The starting design is a 94-residue, three-helix minibinder modelled against the S-Ena type endospore appendage of Bacillales. All structures and outcomes here are computational predictions, and none comes from a binding experiment.

Target sequence: MGCSKGCNNACCPTPEIFQEKICGNFNGGTAGIELMVWQAVPGDYFEGTFEIFNSASSSGSVTGDITAEMGETVVGPVPQGNSVANSVLEPSDFTISAPPNTSGKFCITLYKRVMP

Starting binder sequence: DFDLKELKKIKNAVKRTKMRISMYTDKAKQDGNKELLDYFKKEEKLLDKFEKILDEIEKDGGKASEKTKEEYEKARKELSEAQRDYNKFILENQ

Computed backbone of the complex, before any changes:
């Protein structure tokens, strides 16, 4: 049954935009680490912003890789004591490459549409 | 019913995810990380299941019975839950 011009919004609902924010830590340790820190089913999120905060105490730069529908996008390299963010459409995973003796935080802000 | 252009986008993304999960599975084996290996093996099974349903719907031109739509949503939800469990594990152990 389709909507008609005479219906209120409950009859023809519009999509709602829902925001999610996820933050975590990374530590390259003594050997360095390459770790996928987030993933989602393709198509679940239409947009995301991926941010890396590299500690001032780190020995070098940290890099992140976002996988999205249109390809891969890099966050960084992020120098020690700095932060870098990048936004992409339809993200599906995020991987952090942290050299030895680096540490910091990451934050991911995601947007999805929810149909009533 | 399903938009064929969006369905193909999702299928292509699932294929890329399967390739990456296979790579991470190999790394987890090399590192002896049993917990990560278990997560990735579970996800591989769920990705295969989801891909089969996507293939069936695409073969029928985007048309799906109500039962097939329920199977699609169930498979998508199972995959999403497995991926969310992985994300939570990573946050709790970093």
């Amino acid at each position: 049954m389709g909507c008609s011009k005479g219906c209120n919004n409950a009859c023809c609902p519009t999509p709602e935009i829902f925001q999610e924010k996820i933050c975590g830590n990374f530590n390259g340790g003594t050997a360095g680490i390459e770790l996928m820190v987030w993933q989602a089913v393709p198509g679940d999120y239409f947009e995301g912003t991926f941010e890396i905060f590299n500690s001032a105490s780190s020995s070098g730069s940290v890099t992140g890789d976002i996988t999205a529908e249109m390809g891969e996008t890099v966050v960084g390299p992020v120098p020690q004591g700095n932060s870098v963010a990048n936004s992409v459409l339809e993200p599906s995973d995020f991987t952090i490459s942290a050299p030895p003796n680096t540490s910091g935080k990451f934050c991911i802000t995601l947007y999805k549409r929810v149909m009533p | 019913d399903f938009d064929l252009k969006e369905l193909k986008k999702i299928k292509n993304a699932v294929k890329r995810t399967k390739m990456r999960i296979s790579m991470y599975t190999d790394k987890a084996k090399q590192d002896g990380n049993k917990e990560l290996l278990d997560y990735f093996k579970k996800e591989e099974k769920l990705l295969d299941k989801f891909e089969k349903i996507l293939d069936e719907i695409e073969k029928d031109g985007g048309k799906a019975s109500e039962k097939t739509k329920e199977e699609y949503e169930k498979a998508r939800k199972e995959l999403s839950e497995a991926q969310r469990d992985y994300n939570k594990f990573i946050l709790e152990n970093q």

The binder sits mostly on the target's strands. Along helix 3, Q83, Y86, N87 and I90 follow the target from L35 to V41, L91 meets target I22 and F106, and R76 pairs with target D44. From helix 1, R20 forms a salt bridge with target D93, and Y24 lies against target M36. Helix 2 contributes a hydrogen bond from E43 to target Q39. Each design below is made from, and compared with, the current lead, which is initially this starting design.

## Design 1: K9P and L91F

K9 in helix 1 touches target E69 and pairs with target E90, while L91 in helix 3 rests against target I22 and F106. With both mutated, predicted binding is much weaker. P9 loses the salt bridge, whereas F91 keeps the leucine's partners and adds target G24. Proline may disturb the helix, but the larger ring could also contribute.

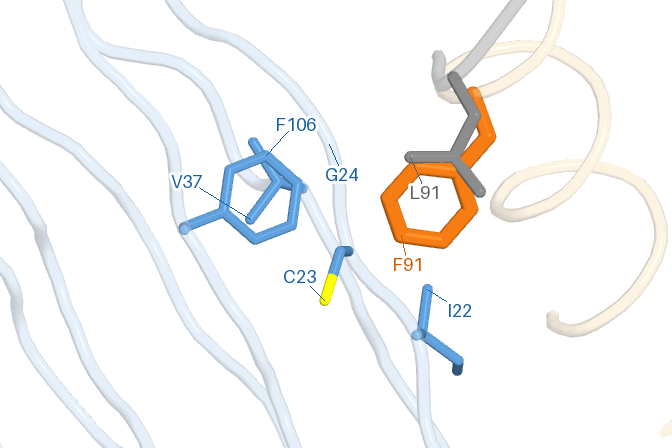
L91F is shown with the old side chain in gray, the new one in orange, and target I22, C23, G24, V37 and F106 in blue. Throughout, dashed lines are the polar contacts of just the one model drawn; the text follows the consensus of the predictions, so the two can differ.

## Design 2: A13S and Y86L

A13 in helix 1 touches target P42. Y86 in helix 3 lies against target M36 and Q39 and hydrogen-bonds to the M36 backbone. The modelled interface deteriorates sharply. S13 keeps its contact, but L86 only grazes the tyrosine's partners, and binder I90 loses target V37. Losing the tyrosine's reach and hydroxyl is the likelier cause, though the mutations are not separated.

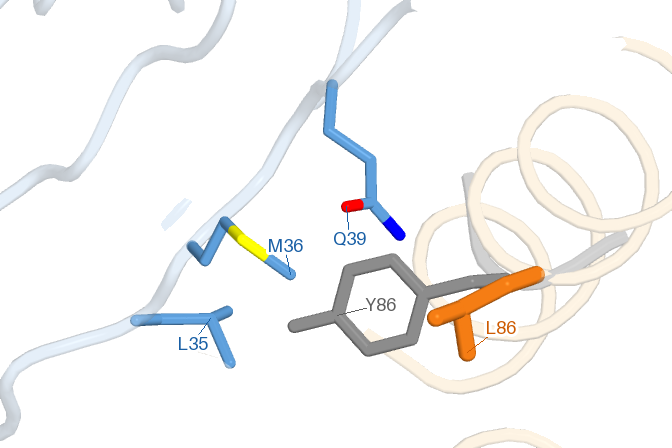
Y86L is shown beside target L35, M36 and Q39.

## Design 3: M23K

M23 in helix 1 has no consistent contact with the target. Lysine here is predicted to strengthen binding, and this design becomes the current lead. K23 forms a salt bridge with target E34, so the gain probably comes from giving an idle position a charge that complements a nearby acid.

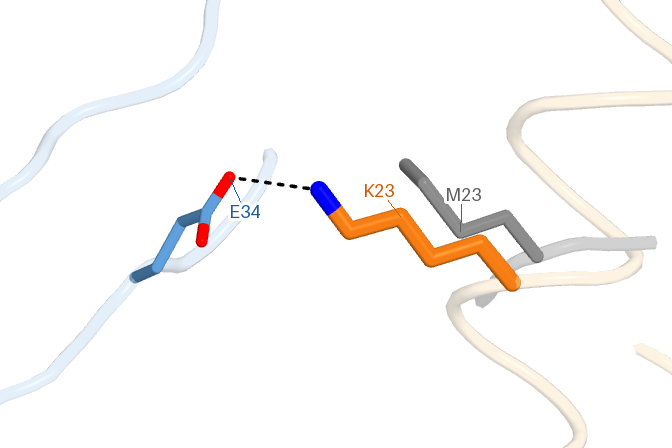
M23K is shown with target E34.

## Design 4: Y24F

Y24 in helix 1 touches target M36 and hydrogen-bonds to target T95. Removing its hydroxyl is predicted to be neutral, so the lead is unchanged. F24 loses the hydrogen bond but lies along target E34, L35 and M36, and this broader contact may compensate.

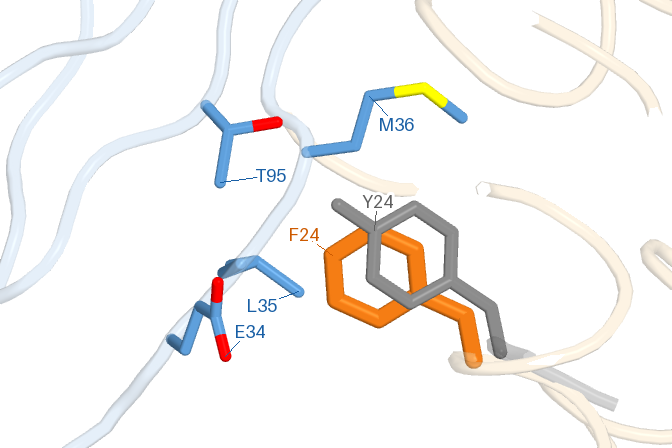
Y24F is shown among target E34, L35, M36 and T95.

## Design 5: Y86N

Asparagine replaces the helix 3 tyrosine that spans target M36 and Q39 and bonds to the M36 backbone. The predicted effect is strongly negative. N86 scarcely reaches target Q39, binder I90 loses target V37, and binder L91 loses target I22. This single mutation isolates the importance of Y86, whose long aromatic side chain appears to seat the neighbouring part of the helix as well.

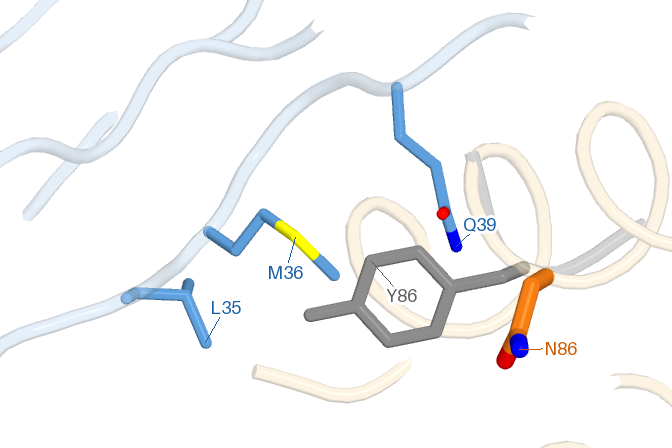
Y86N is shown beside target L35, M36 and Q39.

## Design 6: R20K and I90V

R20 in helix 1 touches target T67 and forms a salt bridge with target D93, while I90 in helix 3 covers target L35 and V37. Predicted binding is about the same, and neither mutation is kept. K20 hydrogen-bonds to target T67 and pairs with target E72 and D93, and V90 retains the isoleucine's partners. Preserving positive charge at one site and branched hydrophobic character at the other seems sufficient.

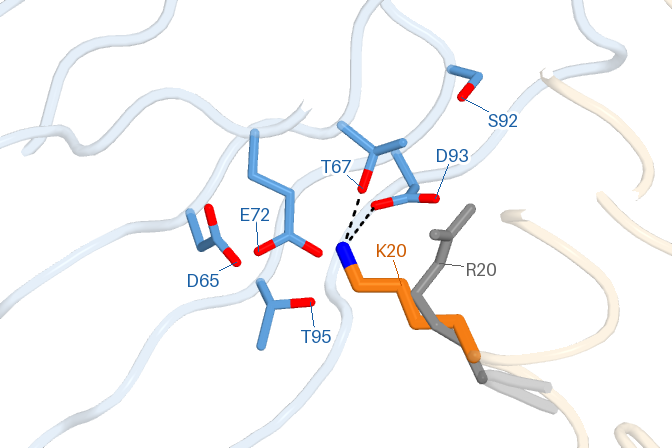
R20K is shown with target D65, T67, E72, S92, D93 and T95.

## Design 7: L79W and Q83W

In helix 3, L79 touches target V41. Q83 lies along target Q39, A40 and V41, hydrogen-bonding to Q39 and the V41 backbone. The pair of tryptophans is predicted to be highly deleterious. W79 contacts target V41 and P42, while W83 contacts target Q39, A40 and Y45 without the glutamine's hydrogen bonds. Two bulky rings a turn apart may fit poorly, although neither can be blamed individually.

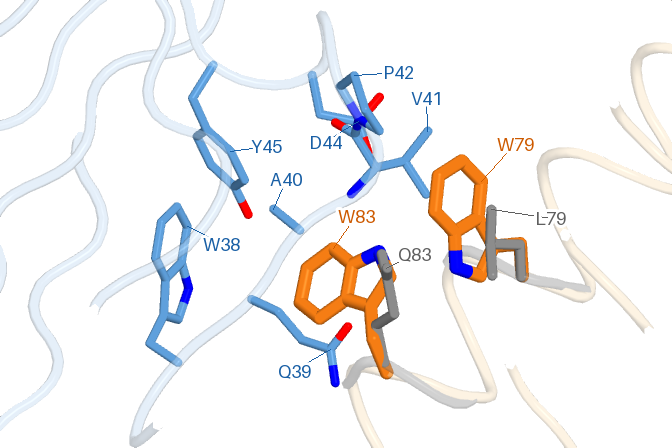
Q83W and L79W are shown with target Q39, A40, V41, P42 and Y45.

## Design 8: Q83F

Here Q83 alone changes, giving up the amide that bonds to target Q39 and the target V41 backbone. The predicted effect is neutral, and the lead stays. F83 still covers target Q39, A40 and V41, so ring contact may offset the lost hydrogen bonds. Elsewhere, binder R20, F40 and R84 gain contacts with target S92, M36 and E20 respectively, while K23 loses its salt bridge to target E34.

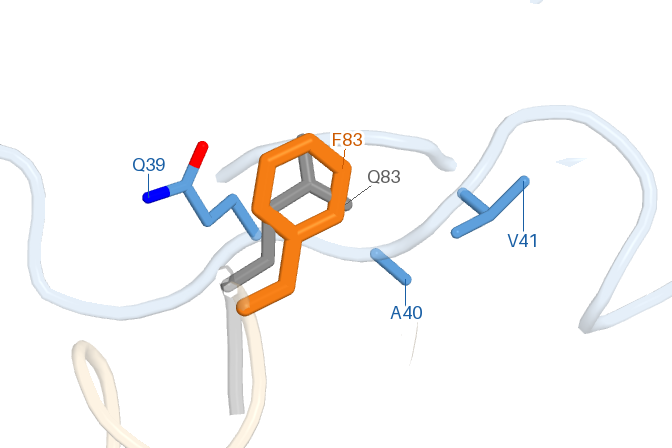
Q83F is shown against target Q39, A40 and V41.

## Design 9: E43Y and L91A

E43 in helix 2 hydrogen-bonds to target Q39, and L91 in helix 3 meets target I22 and F106. Together the mutations are predicted to weaken binding greatly. Y43 rests on target Q39 and bonds to the target A40 backbone, but A91 has no stable contact. Despite some gains along helix 1, binder Y24 loses target M36 and binder Q83 loses its hydrogen bonds. The cause could be lost hydrophobic contact at 91, displacement of neighbours by Y43, or both.

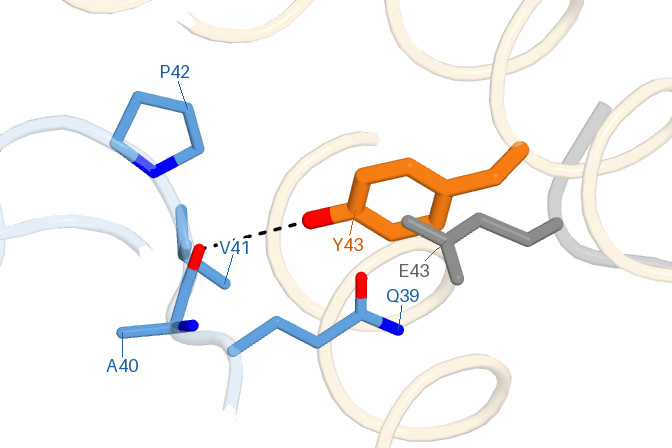
E43Y is shown with target Q39, A40, V41 and P42.

## Design 10: E43L

Leucine replaces the helix 2 glutamate that bonds to target Q39. Predicted binding is essentially unchanged, so E43 stays. L43 leans against target Q39, while binder I10 and V14 reach target P42 and T17 bonds to target D93. The glutamate's hydrogen bond appears dispensable, so its loss alone is unlikely to explain design 9.

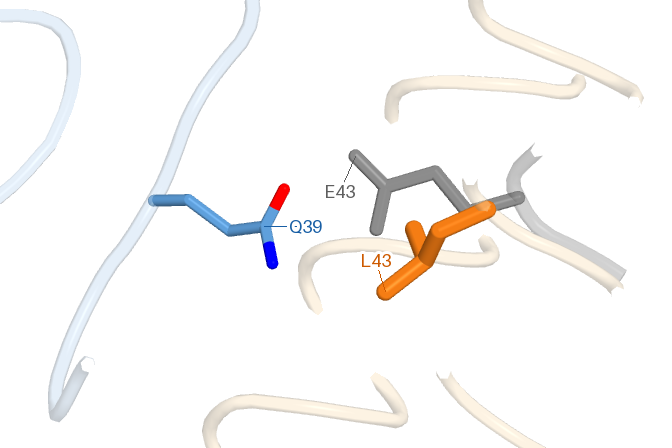
E43L is shown with target Q39.

## Design 11: K27P and R76E

K27 in helix 1 brushes target E34, and R76 in helix 3 forms a salt bridge with target D44. The modelled interface deteriorates severely. P27 makes no lasting contact, E76 puts a negative charge near target D44, and binder Y24 switches its hydrogen bond from target T95 to E34. Charge repulsion and a proline within a helix are both plausible causes.

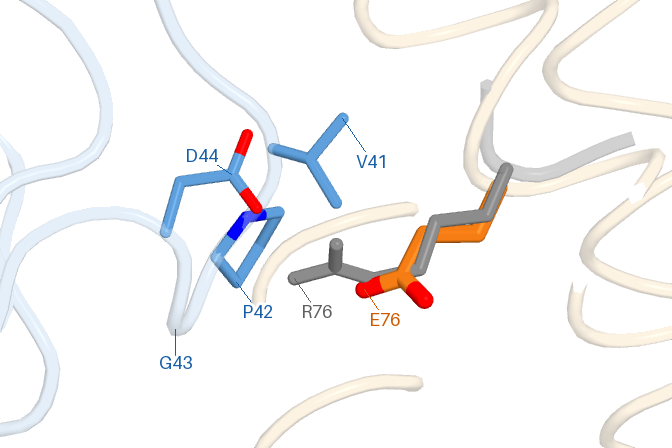
R76E is shown with target V41, P42, G43 and D44.

## Design 12: A13G and Q83F

A13 in helix 1 touches target P42, and Q83 in helix 3 lies along target Q39 to V41 with its hydrogen bonds in place. The modelled interface improves, and both mutations join M23K in the current lead. G13 has only faint contact with target P42, and F83 covers target Q39, A40 and V41. Binder R16 now touches target E69 and bonds to the target A68 backbone, while Y24 bonds to target E34 instead of T95.

Since Q83F alone is predicted to be neutral, the gain points to A13G, by itself or together with F83. Removing the methyl group may let helix 1 settle differently against the target.

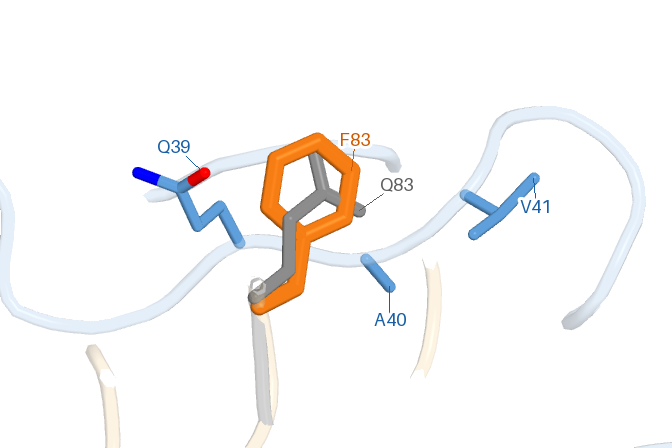
Q83F is shown beside target Q39, A40 and V41.

## Design 13: N87I and I90L

In helix 3, N87 touches target W38 and bonds to the target Q39 backbone, while I90 covers target L35 and V37. Predicted binding is weaker. I87 contacts only target V37, L90 retains only target L35, and among other shifts binder Q94 loses its bond to the target N25 backbone. Isoleucine's side chain cannot replace the asparagine's hydrogen bond, a likely cost, though the altered shape at 90 may matter too.

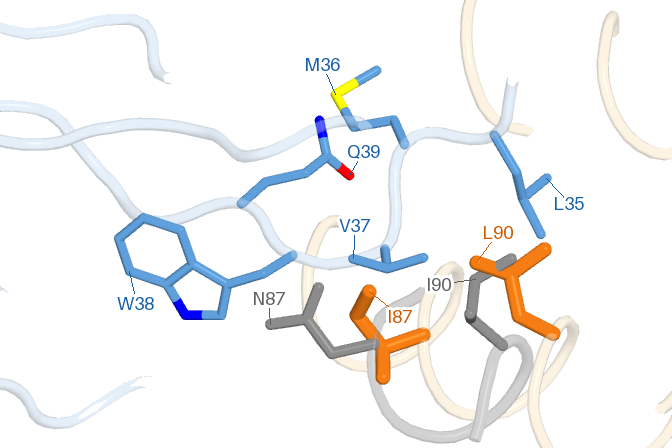
N87I and I90L are shown along target L35, M36, V37, W38 and Q39.

## Design 14: F40R and R76H

F40 in helix 2 has no regular target partner, while R76 pairs with target D44. The combination is predicted to be neutral and is not carried forward. R40 bonds to target Q39, and H76 touches target V41 and hydrogen-bonds to target D44. These contacts may balance the loss of the salt bridge and of binder R16's contacts with target T67 and A68.

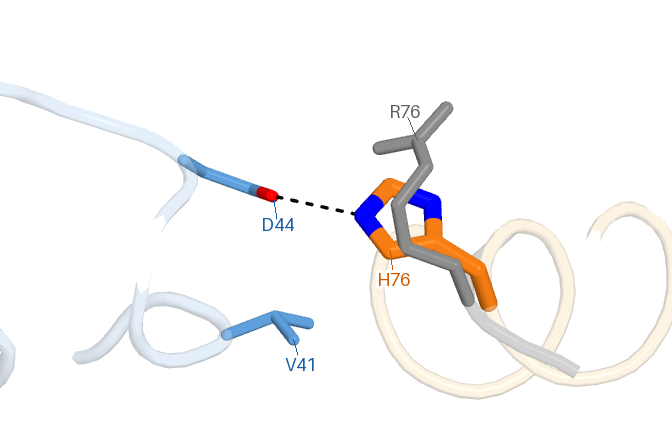
R76H is shown with target V41 and D44.

## Design 15: D1E and R20W

D1, at the binder's N-terminus, makes no persistent target contact. In the current lead, R20 forms salt bridges with target D65, E72 and D93 and hydrogen bonds with target T67 and T95. The predicted effect is negative. E1 remains unengaged, and W20 bonds to target T67 and touches target E72 but forms no salt bridges. Removing a positive charge from this acidic patch is the likelier explanation.

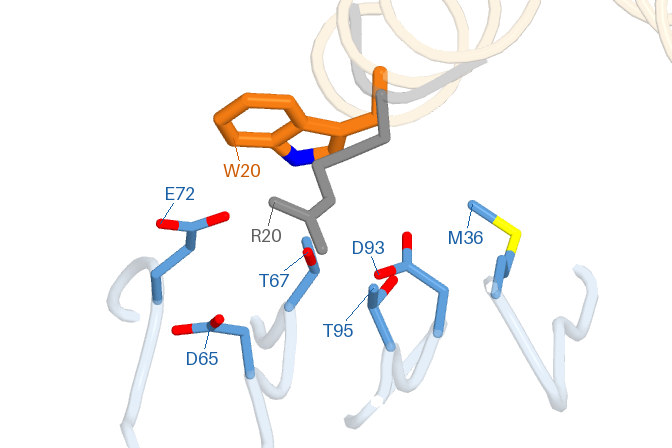
R20W is shown with target M36, D65, T67, E72, D93 and T95.

## Design 16: L91I

In the current lead, L91 of helix 3 only skims target I22, C23, G24 and F106. Isoleucine leaves predicted binding about level and is not adopted. I91 sits more firmly against target I22 and F106, but binder R16 and Q94 lose their hydrogen bonds to the target backbone, which may cancel any benefit.

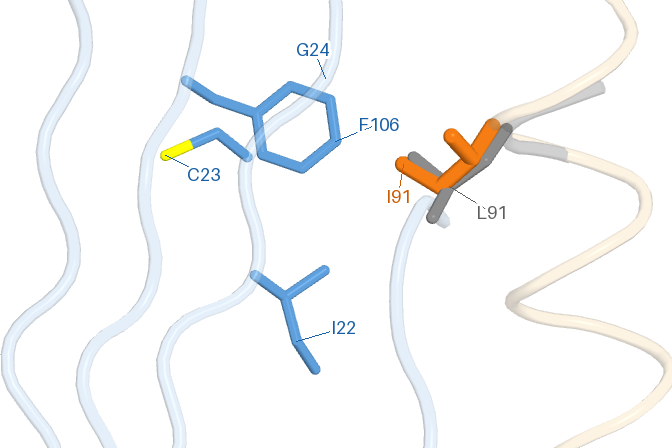
L91I is shown with target I22, C23, G24 and F106.

## Design 17: R20K and Y86T

R20 engages the acidic patch of target D65, E72 and D93, and Y86 spans target M36 and Q39. Predicted binding is far weaker after these mutations. K20 keeps salt bridges to target E72 and D93, but T86 hardly meets target Q39 and loses the bond to the target M36 backbone. Binder R16 and Y24 also lose contacts. Designs 5 and 6 suggest that Y86T is the main cost, although lysine may be less well tolerated in this lead.

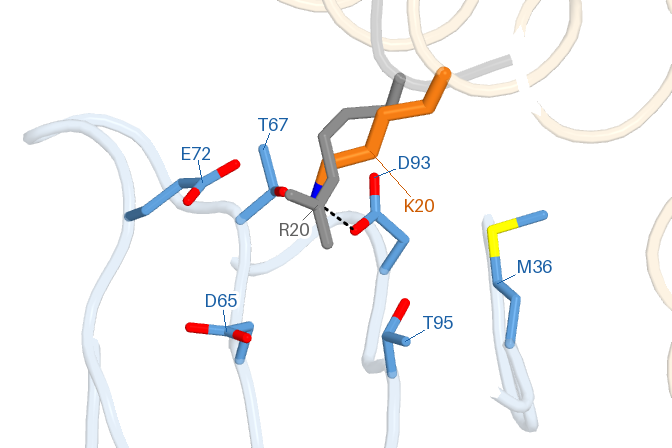
R20K is shown with target M36, D65, T67, E72, D93 and T95.

## Design 18: F2H

F2 lies in the binder's N-terminal loop without a stable target contact. The predicted effect of histidine is neutral, and the lead is retained. H2 also finds no lasting partner, as expected for a position outside the interface.

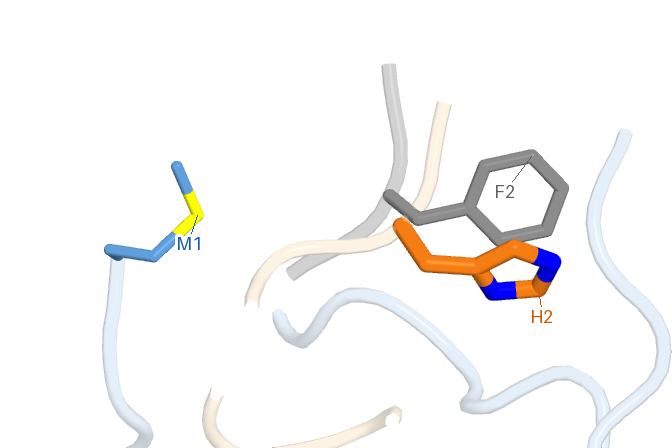
F2H is shown with target M1.

## The final design

The best design overall is design 12, which carries A13G, M23K and Q83F. Its predicted binding is much stronger than that of the starting design, and its interface is modelled with confidence.

Final binder sequence: DFDLKELKKIKNGVKRTKMRISKYTDKAKQDGNKELLDYFKKEEKLLDKFEKILDEIEKDGGKASEKTKEEYEKARKELSEAFRDYNKFILENQ

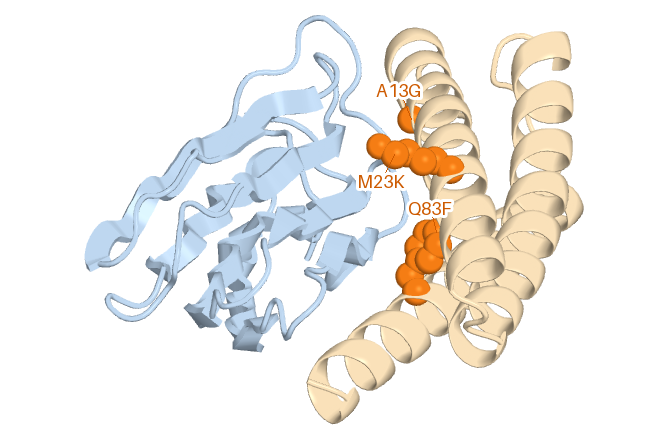
The whole final complex is shown with the target in pale blue, the binder in pale orange, and the side chains that differ from the start as orange spheres.

## What the target wants from a binder

The predictions favor a helix laid along target L35 to V41 that combines hydrophobic contact with hydrogen bonds to the target backbone. Tyrosine at binder position 86 has the clearest support, since every design with a smaller residue there has much weaker predicted binding. Around it, the models favor keeping N87 and accept isoleucine or valine at 90, leucine or isoleucine at 91, and glutamine or phenylalanine at 83. The evidence for 87 and 90 comes only from paired mutations.

Facing the target's acids, the predictions favor positive or hydrogen-bonding side chains: lysine at binder position 23 for target E34, arginine or possibly lysine at 20 for target D65, E72 and D93, and arginine or possibly histidine at 76 for target D44. Glycine at binder position 13 is favored alongside F83, and either tyrosine or phenylalanine serves at 24.

Besides shortening Y86, the binder changes to avoid are prolines within helix 1, an acid facing target D44, loss of the charge at 20, paired tryptophans at 79 and 83, and a much smaller or larger residue at 91. Each of these appears only alongside another mutation, so its individual share of the predicted loss remains uncertain.